# Tuning a minibinder against an Allomyces SRA1/Sec31 domain

A valine on a loop between two helices is the landmark of this site, with an aspartate next door and several arginines nearby. It belongs to an SRA1/Sec31 domain-containing protein from Allomyces macrogynus.

Target sequence: MTIPGWNDPNAAIFHAHLDDTADAAQDQVHARLAAVVDKVKAAPPAGLNTRIIADSEKRLQDVLQRLHTHALPTPLAAQIALVLDAYEAQNADETARQLQTLSTSFVDESRWIVGLRRLLAA

Starting binder, 84 residues: QPESFFRKILSNPELRIQFFNYLYNFARENGDEEELEKMFKLLAEDPELAEKMFEKLLEEYKKTGGSFEDVIEDFIEAIMIMVQ

Co-folded model of the target and the binder:
């Protein structure tokens, strides 16, 4: 099957399915990112005081809201997922590499990425 | 097209020198020599990336009432993430 036109009824069903898949991926990234914030707040690592945690959480509010409303570009949500994959696997070197890619690929997002790095590097 | 604040600093020789001295002194306290070298190499080789990032940080801190030092701290930390 070739890619159909935008206003074809079959294309509309196809695009609705793709949109639902992307939305579900953003819902999962939202939950995973929120869980990191909750985990760090509940058990602050040594060297990461509560003021830095609160500031980092505040920086992340914009990206969390955009994930919740499905407003994040798909490539950005995918790169966040790669960072979280490495972090959840406890792979510090890969986490750092994925954060590097996140930062260089999305320079407009630097303020909350700084907050994320602080939470993950603790 | 109006010049960004970042380019206005870099186009004035006295401001440019003061800006890079400030960056160096601030970054030296927070990074090792290898990281500092990588940071300044990135700034020299990709000034458009640096400008885009700096201007976005400046815009965000203007909205939230932050200081110029807040912009510099985040700028350095974000560059350090890129070169680590």
């Amino acid at each position: 099957m070739t890619i159909p036109g935008w206003n074809d009824p079959n294309a509309a069903i196809f695009h609705a399915h793709l949109d639902d898949t992307a939305d579900a991926a953003q819902d999962q990234v939202h939950a995973r990112l929120a869980a990191v914030v909750d985990k760090v707040k509940a058990a602050p690592p040594a060297g990461l005081n509560t003021r830095i945690i609160a500031d980092s959480e505040k920086r992340l509010q914009d990206v969390l809201q955009r994930l919740h409303t499905h407003a994040l570009p798909t490539p950005l949500a995918a790169q966040i997922a790669l960072v979280l994959d490495a972090y959840e696997a406890q792979n510090a070197d890969e986490t750092a590499r994925q954060l590097q890619t996140l930062s260089t690929s999305f320079v407009d997002e630097s303020r909350w990425i700084v907050g994320l790095r602080r939470l993950l590097a603790a | 097209q109006p010049e960004s604040f970042f380019r206005k600093i870099l186009s004035n020789p006295e401001l440019r020198i003061q800006f890079f001295n400030y960056l160096y002194n601030f970054a030296r306290e927070n990074g090792d020599e290898e990281e500092l070298e990588k940071m300044f190499k990135l700034l020299a080789e990709d000034p458009e990336l640096a400008e885009k990032m700096f201007e976005k940080l400046l815009e965000e801190y203007k909205k939230t009432g932050g200081s110029f030092e807040d912009v510099i701290e985040d700028f350095i930390e974000a560059i350090m993430i890129m070169v680590q």

All complexes here were modelled, so structures and outcomes alike are predictions rather than measurements. The binder faced the target with helices 4 and 5. Every swap was made in the binder, starting from the working design, meaning the best one so far.

## Variant 1

Lysine went in place of Leu49 on helix 4, which rested against target Val107, and leucine in place of Ile72, which had no lasting contact. The predicted interface was better, and this became the working design.

Lys49 kept Val107 and hydrogen-bonded to the backbone of target Thr104, while binder Met53 also reached Val107. Lysine's greasy stem and polar tip may suit this spot, though neither swap was tested alone.

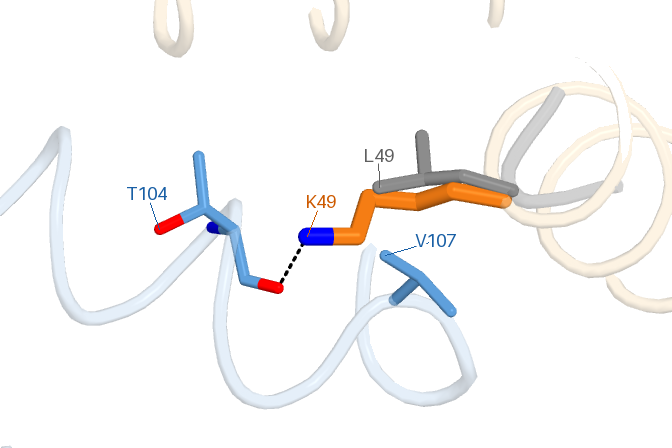
Lysine replacing Leu49 near target Thr104 and Val107, with the old side chain gray, the new one orange and target residues blue. The close-ups each come from a single predicted structure, whose polar contacts are dashed; some don't hold up in repeat predictions, and the text doesn't count them.

## Variant 2

Isoleucine went in place of Lys49, and serine in place of Met82 on helix 5, which lay against target Ser103 and Thr104. This binder was predicted to bind far more weakly.

Ile49 lost the hydrogen bond and only grazed Val107. Ser82 hydrogen-bonded to Ser103 but gave up methionine's packing, which probably added to the cost.

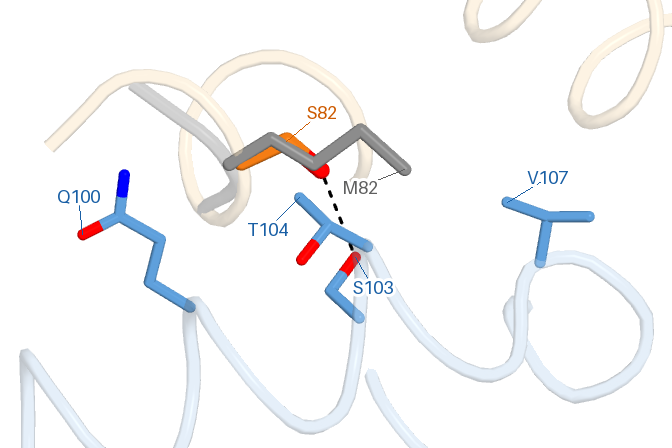
Serine replacing Met82 near target Gln100, Ser103, Thr104 and Val107.

## Variant 3

Glutamine went in place of Leu57, valine in place of Tyr61, and leucine in place of Met82. Leu57 had packed against target Ser110 and Arg111, Tyr61 had hydrogen-bonded to target Arg59 and Arg111, and Met82 had covered target Ser103 and Thr104. I'd call this a predicted loser by a wide margin.

No reliable pose emerged, leaving the cause unclear.

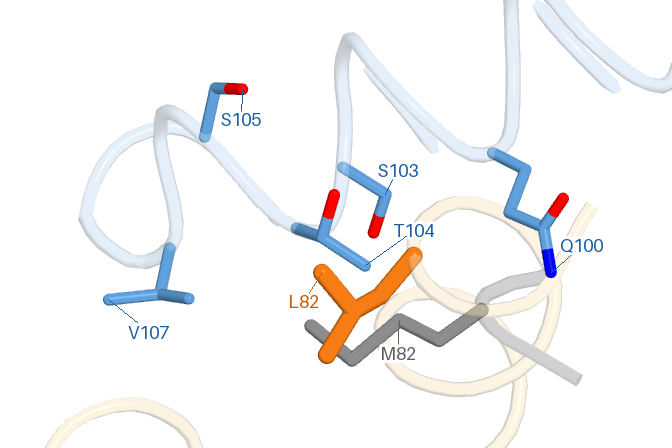
Leucine replacing Met82, overlaid on the earlier pose near target Gln100, Ser103, Thr104 and Val107.

## Variant 4

Arginine went in place of Lys52, which touched target Val107, and leucine again in place of Met82, over target Ser103 and Thr104. The modelled interface was far worse.

Arg52 added a salt bridge to target Asp108, and Leu82 kept methionine's partners. However, binder Met53 lost target Ser110, and Tyr61 lost its bond to target Arg111. Branched leucine may have shifted the fit.

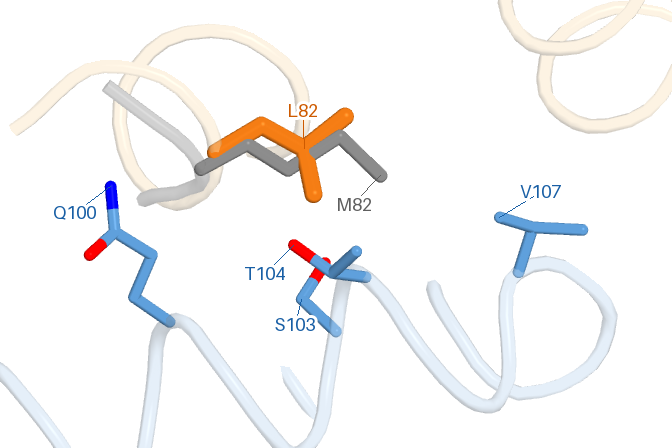
Leucine replacing Met82 near target Gln100, Ser103, Thr104 and Val107.

## Variant 5

Valine went in place of Glu77, aspartate in place of Ala78, and tyrosine in place of Met82. Glu77 had paired with target Arg118, Ala78 had skimmed target Ser103, Ser110 and Val114, and Met82 had covered Ser103 and Thr104. Predicted binding was much weaker.

The complex could not be placed confidently. Losing a salt bridge and burying a charge were both plausible causes.

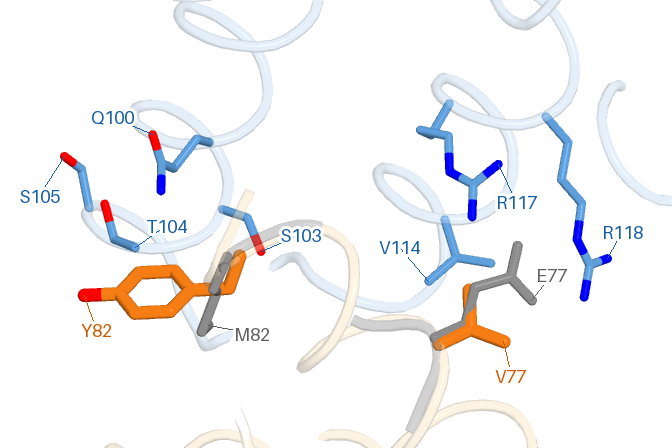
Valine at 77 and tyrosine at 82, overlaid on the earlier pose near target Ser103, Thr104, Val114 and Arg118.

## Variant 6

Tyrosine went in place of Lys52, beside target Val107, and lysine in place of Ala78, facing target Ser103, Ser110 and Val114. I'd call the pair a heavy loser in the prediction.

There was no trustworthy pose. A long, charged side chain may not fit where alanine sat.

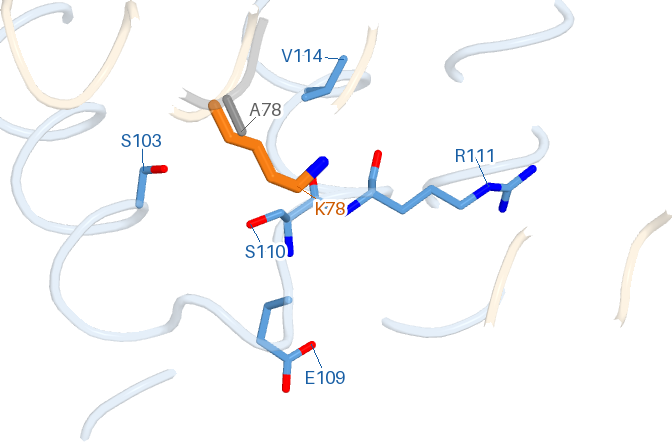
Lysine replacing Ala78, overlaid on the earlier pose near target Ser103, Ser110, Arg111 and Val114.

## Variant 7

Leucine went in place of Lys49, which bonded to target Thr104, and tyrosine in place of Met53, which packed against target Val107 and Ser110. The computed interface was far poorer.

The pose was uncertain, but a rigid ring could have crowded the space that flexible methionine filled.

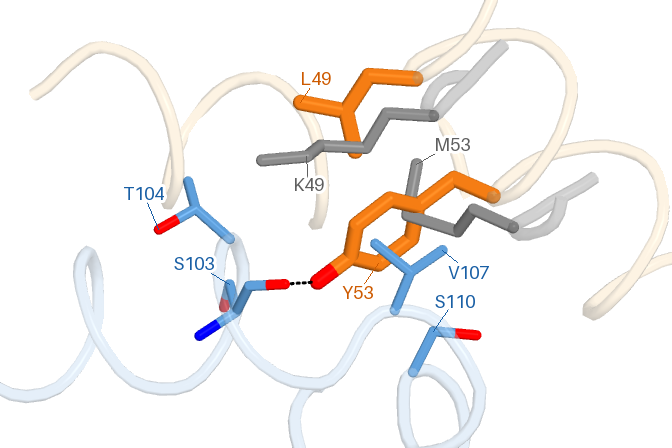
Tyrosine at 53 and leucine at 49 near target Ser103, Thr104, Val107 and Ser110.

## Variant 8

Arginine went in place of Lys52, beside target Val107, and valine in place of Tyr61, which bonded to target Arg59 and Arg111. Alanine also went in place of Ile76, which had no regular contact. This binder was predicted to bind more strongly and became the working design.

Arg52 again bridged to target Asp108. Val61 dropped tyrosine's hydrogen bonds but still touched Arg111, which now paired with binder Asp74. The new charge pairs probably helped. In hindsight, Leu82 looked the likelier problem in variants 3 and 4.

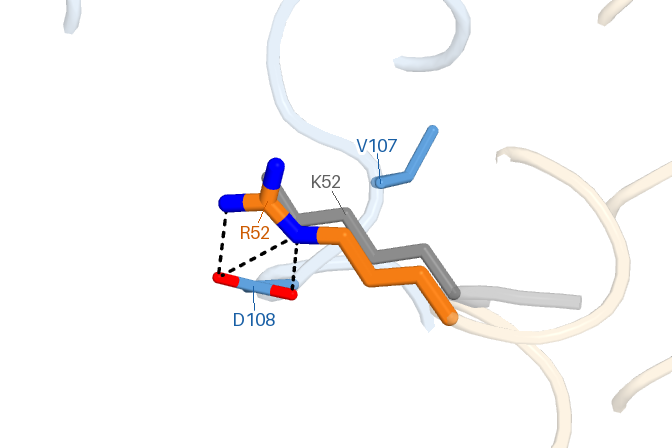
Arginine replacing Lys52 near target Val107 and Asp108.

## Variant 9

Glutamine went in place of Asp74, methionine in place of Glu77, and tyrosine in place of Ile81. The two acids had paired with target Arg59, Arg111, Arg117 and Arg118, while Ile81 had nestled among target Leu99, Ser103, Val114 and Arg117. I'd call this a major predicted loss.

No convincing pose remained, perhaps because the arginines lost their counter-charges while the isoleucine's niche was overfilled.

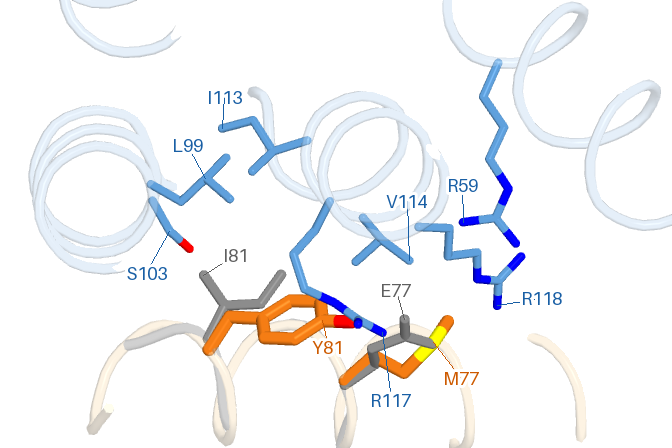
Tyrosine at 81 and methionine at 77, overlaid on the earlier pose near target Leu99, Val114, Arg117 and Arg118.

## Variant 10

Aspartate went in place of both Met53, against target Val107 and Ser110, and terminal Gln84, which brushed target Gln100. The predicted interface was much worse.

The binder had no dependable placement. I'd suspect Asp53, which put a charge where nonpolar packing had been.

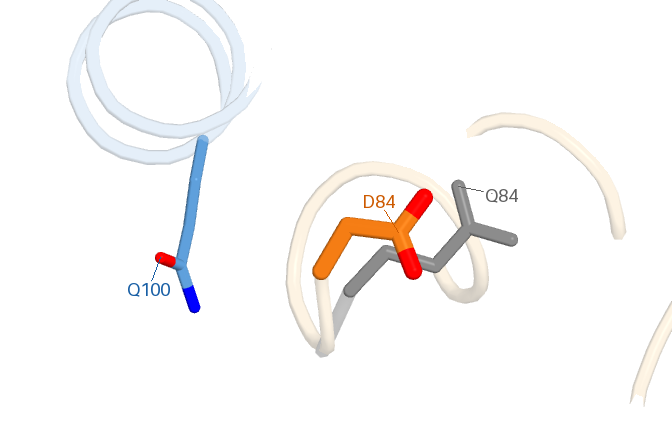
Aspartate replacing Gln84, overlaid on the earlier pose near target Gln100.

## Variant 11

Leucine went in place of Ile81, among target Leu99, Ser103, Val114 and Arg117, and lysine in place of Gln84, near target Gln100. This binder was expected to bind more weakly.

Lys84 still just brushed Gln100, but Leu81 lost Leu99 and Val114. Shape seemed to matter here as well as hydrophobicity.

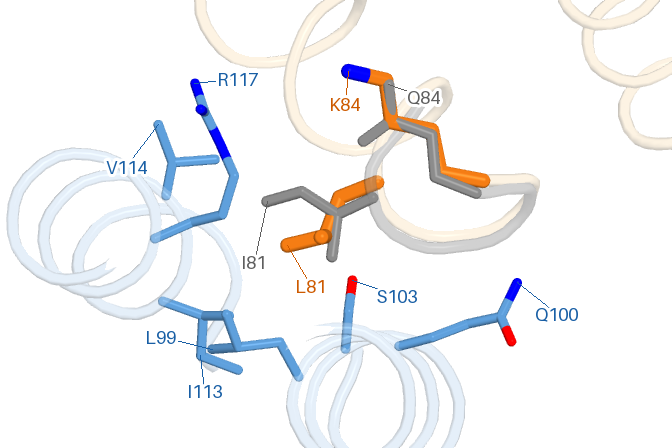
Leucine at 81 and lysine at 84 near target Leu99, Gln100, Val114 and Arg117.

## Variant 12

Tyrosine went in place of Lys49, which contacted target Thr104 and Val107, and histidine in place of Ala78, close to target Ser103, Ser110 and Val114. I'd call it a big loser in the model.

The pose was unreliable. Like the earlier failures involving position 78, this hinted at limited room, though other swaps always came along.

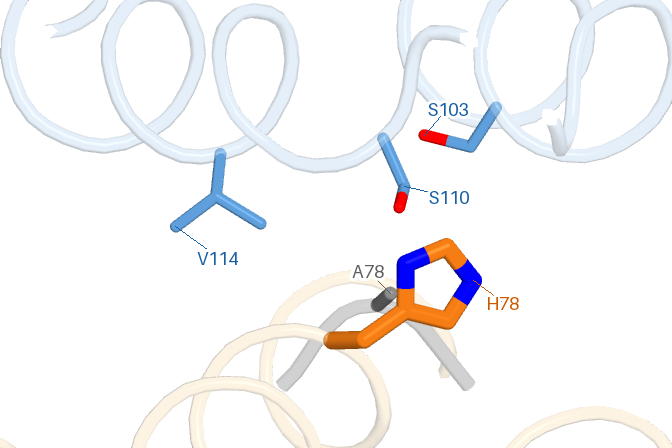
Histidine replacing Ala78 near target Ser103, Ser110 and Val114.

## Variant 13

Leucine went in place of Ile9 on helix 1, and aspartate in place of Glu55 on helix 4. Neither original held a target contact. The predicted interface was about equal, and the working design stayed.

These conservative replacements made no lasting contacts either.

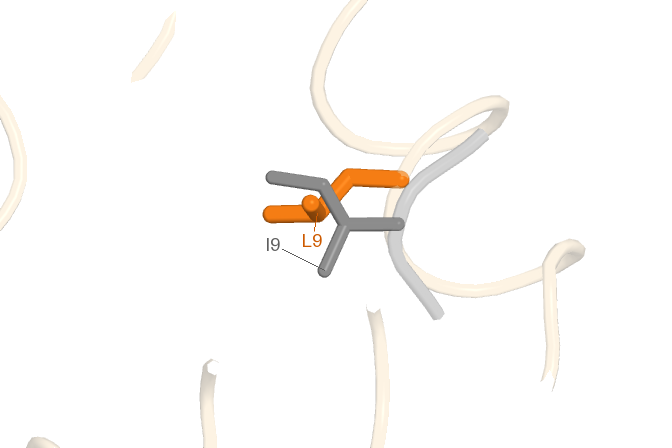
Leucine replacing Ile9, with no target residue close enough to draw.

## Variant 14

Glutamine went in place of Arg52, which bridged to target Asp108, and isoleucine in place of Met53, against target Val107 and Ser110. Computed binding was far weaker.

Gln52 offered Asp108 only a hydrogen bond, Ile53 missed Ser110, and binder Lys49 lost its bond to target Thr104. Less charge and less reach apparently loosened the hold on the loop.

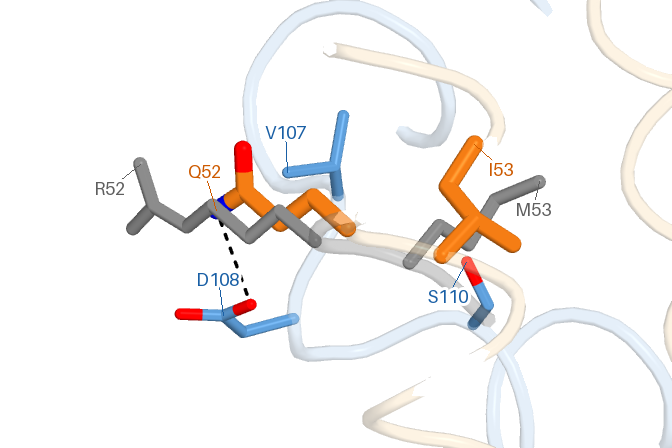
Glutamine at 52 and isoleucine at 53 near target Val107, Asp108 and Ser110.

## Variant 15

On helix 4, methionine went in place of Ala50, which had no persistent contact, and alanine in place of Thr64, which grazed target Arg111. I'd call this a predicted winner, and it became the working design.

Neither new residue added contacts, but binder Asp74 gained a salt bridge to target Arg118. Any benefit was presumably indirect, and the contacts did not reveal its source.

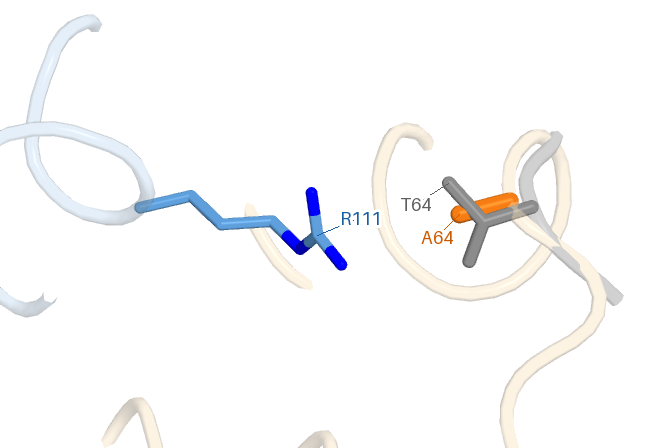
Alanine replacing Thr64 near target Arg111.

## Variant 16

Arginine went in place of Lys56, against target Asp108, and phenylalanine in place of Met82, over target Ser103 and Thr104. The modelled interface was worse.

Arg56 hydrogen-bonded to the Asp108 backbone, Phe82 additionally reached target Val107, and binder Gln84 bonded to target Gln100. These gains did not explain the decline.

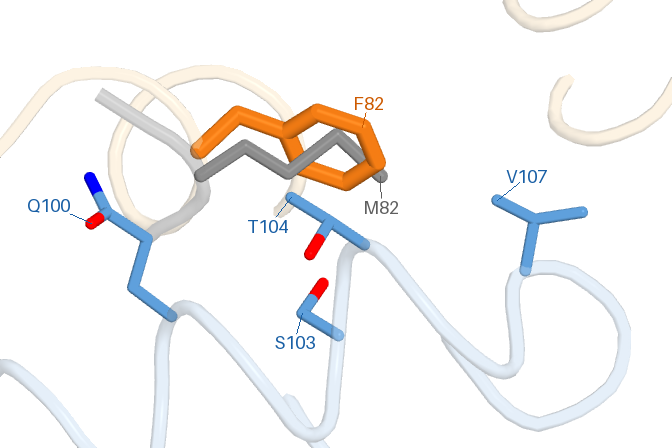
Phenylalanine replacing Met82 near target Gln100, Ser103, Thr104 and Val107.

## Variant 17

Lysine went in place of Arg52, the partner of target Asp108, and methionine in place of Asp74, which paired with target Arg59, Arg111 and Arg118. This binder was predicted to bind much more weakly.

No credible pose was found. Earlier designs had docked with Lys52, so losing the acid was the likelier cause.

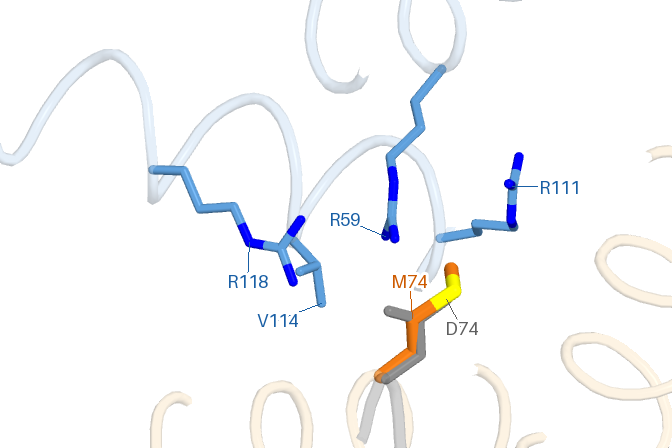
Methionine replacing Asp74, overlaid on the earlier pose near target Arg59, Arg111, Val114 and Arg118.

## Variant 18

Leucine went in place of Lys49, which contacted target Thr104 and Val107, and aspartate in place of Val61, now only skimming target Arg111. I'd call the pair neutral for predicted binding, and it was not kept.

Leu49 retained only Val107. Asp61 bridged to Arg111, but binder Asp74 lost that partner, so the charge pair merely moved. Leucine's apparent tolerance here pointed to Tyr53 as the problem in variant 7.

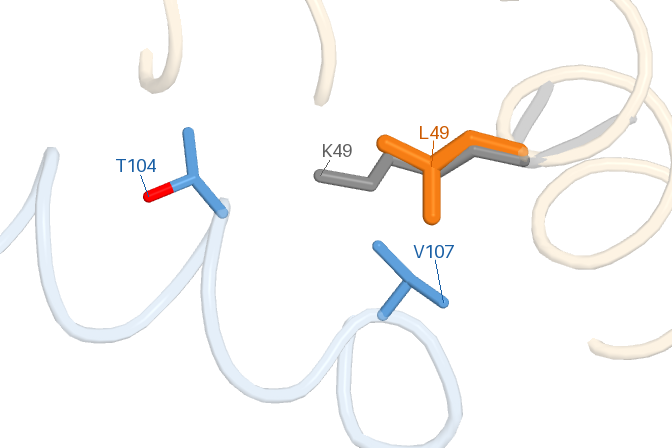
Leucine replacing Lys49 near target Thr104 and Val107.

## Variant 19

Glutamate went in place of Ile81, among target Leu99, Ser103, Ile113, Val114 and Arg117, and lysine in place of Met82, over target Ser103 and Thr104. The predicted interface was far worse.

The model gave no firm pose, plausibly because both nonpolar anchors had become charged.

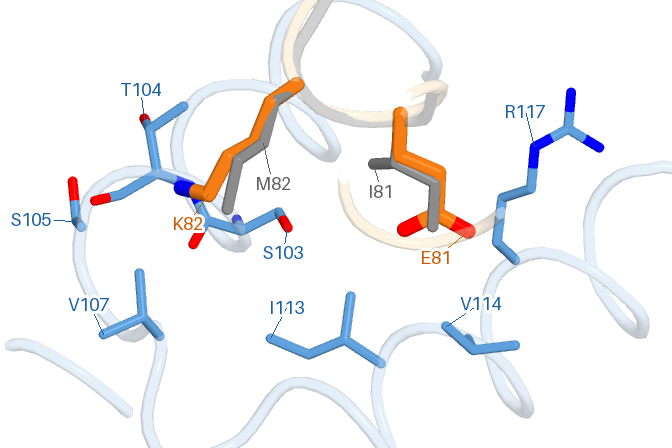
Glutamate at 81 and lysine at 82, overlaid on the earlier pose near target Ser103, Thr104, Ile113, Val114 and Arg117.

## What this target wants

The best design was variant 15, which also carried the swaps from variants 1 and 8. Its interface was confidently modelled, and its predicted binding was far better than the starting binder's.

Final sequence: QPESFFRKILSNPELRIQFFNYLYNFARENGDEEELEKMFKLLAEDPEKMERMFEKLLEEVKKAGGSFEDVLEDFAEAIMIMVQ

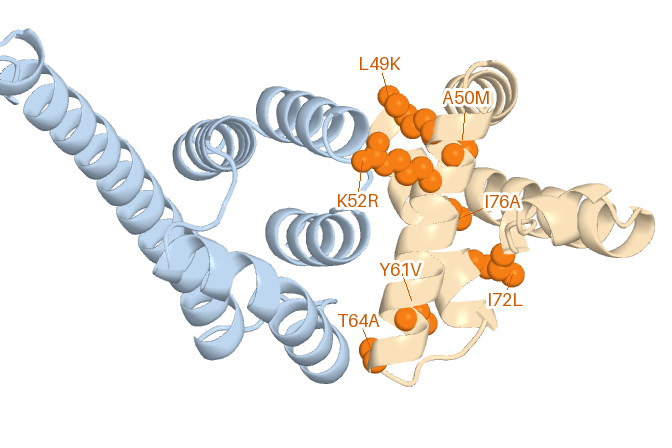
The final complex, with the target pale blue, the binder pale orange and side chains that differ from the start as orange spheres.

The predictions favored long side chains on helix 4 around the target's Val107 loop. Binder Arg52 paired with target Asp108, Met53 covered Val107 and Ser110, and Leu57 lay against Ser110 and Arg111. Lysine suited binder position 49, though leucine looked tolerable.

On helix 5, they favored acids at 74 and 77 facing the target's arginines, and a small alanine at 78. Isoleucine at 81 fitted the patch around target Leu99, Ile113 and Val114, and methionine at 82 covered target Ser103 and Thr104.

They disfavored neutralizing those acids, enlarging Ala78, or replacing Met53, Ile81 or Met82, even with other hydrophobic residues. Since swaps always came in groups, each of these preferences is an inference.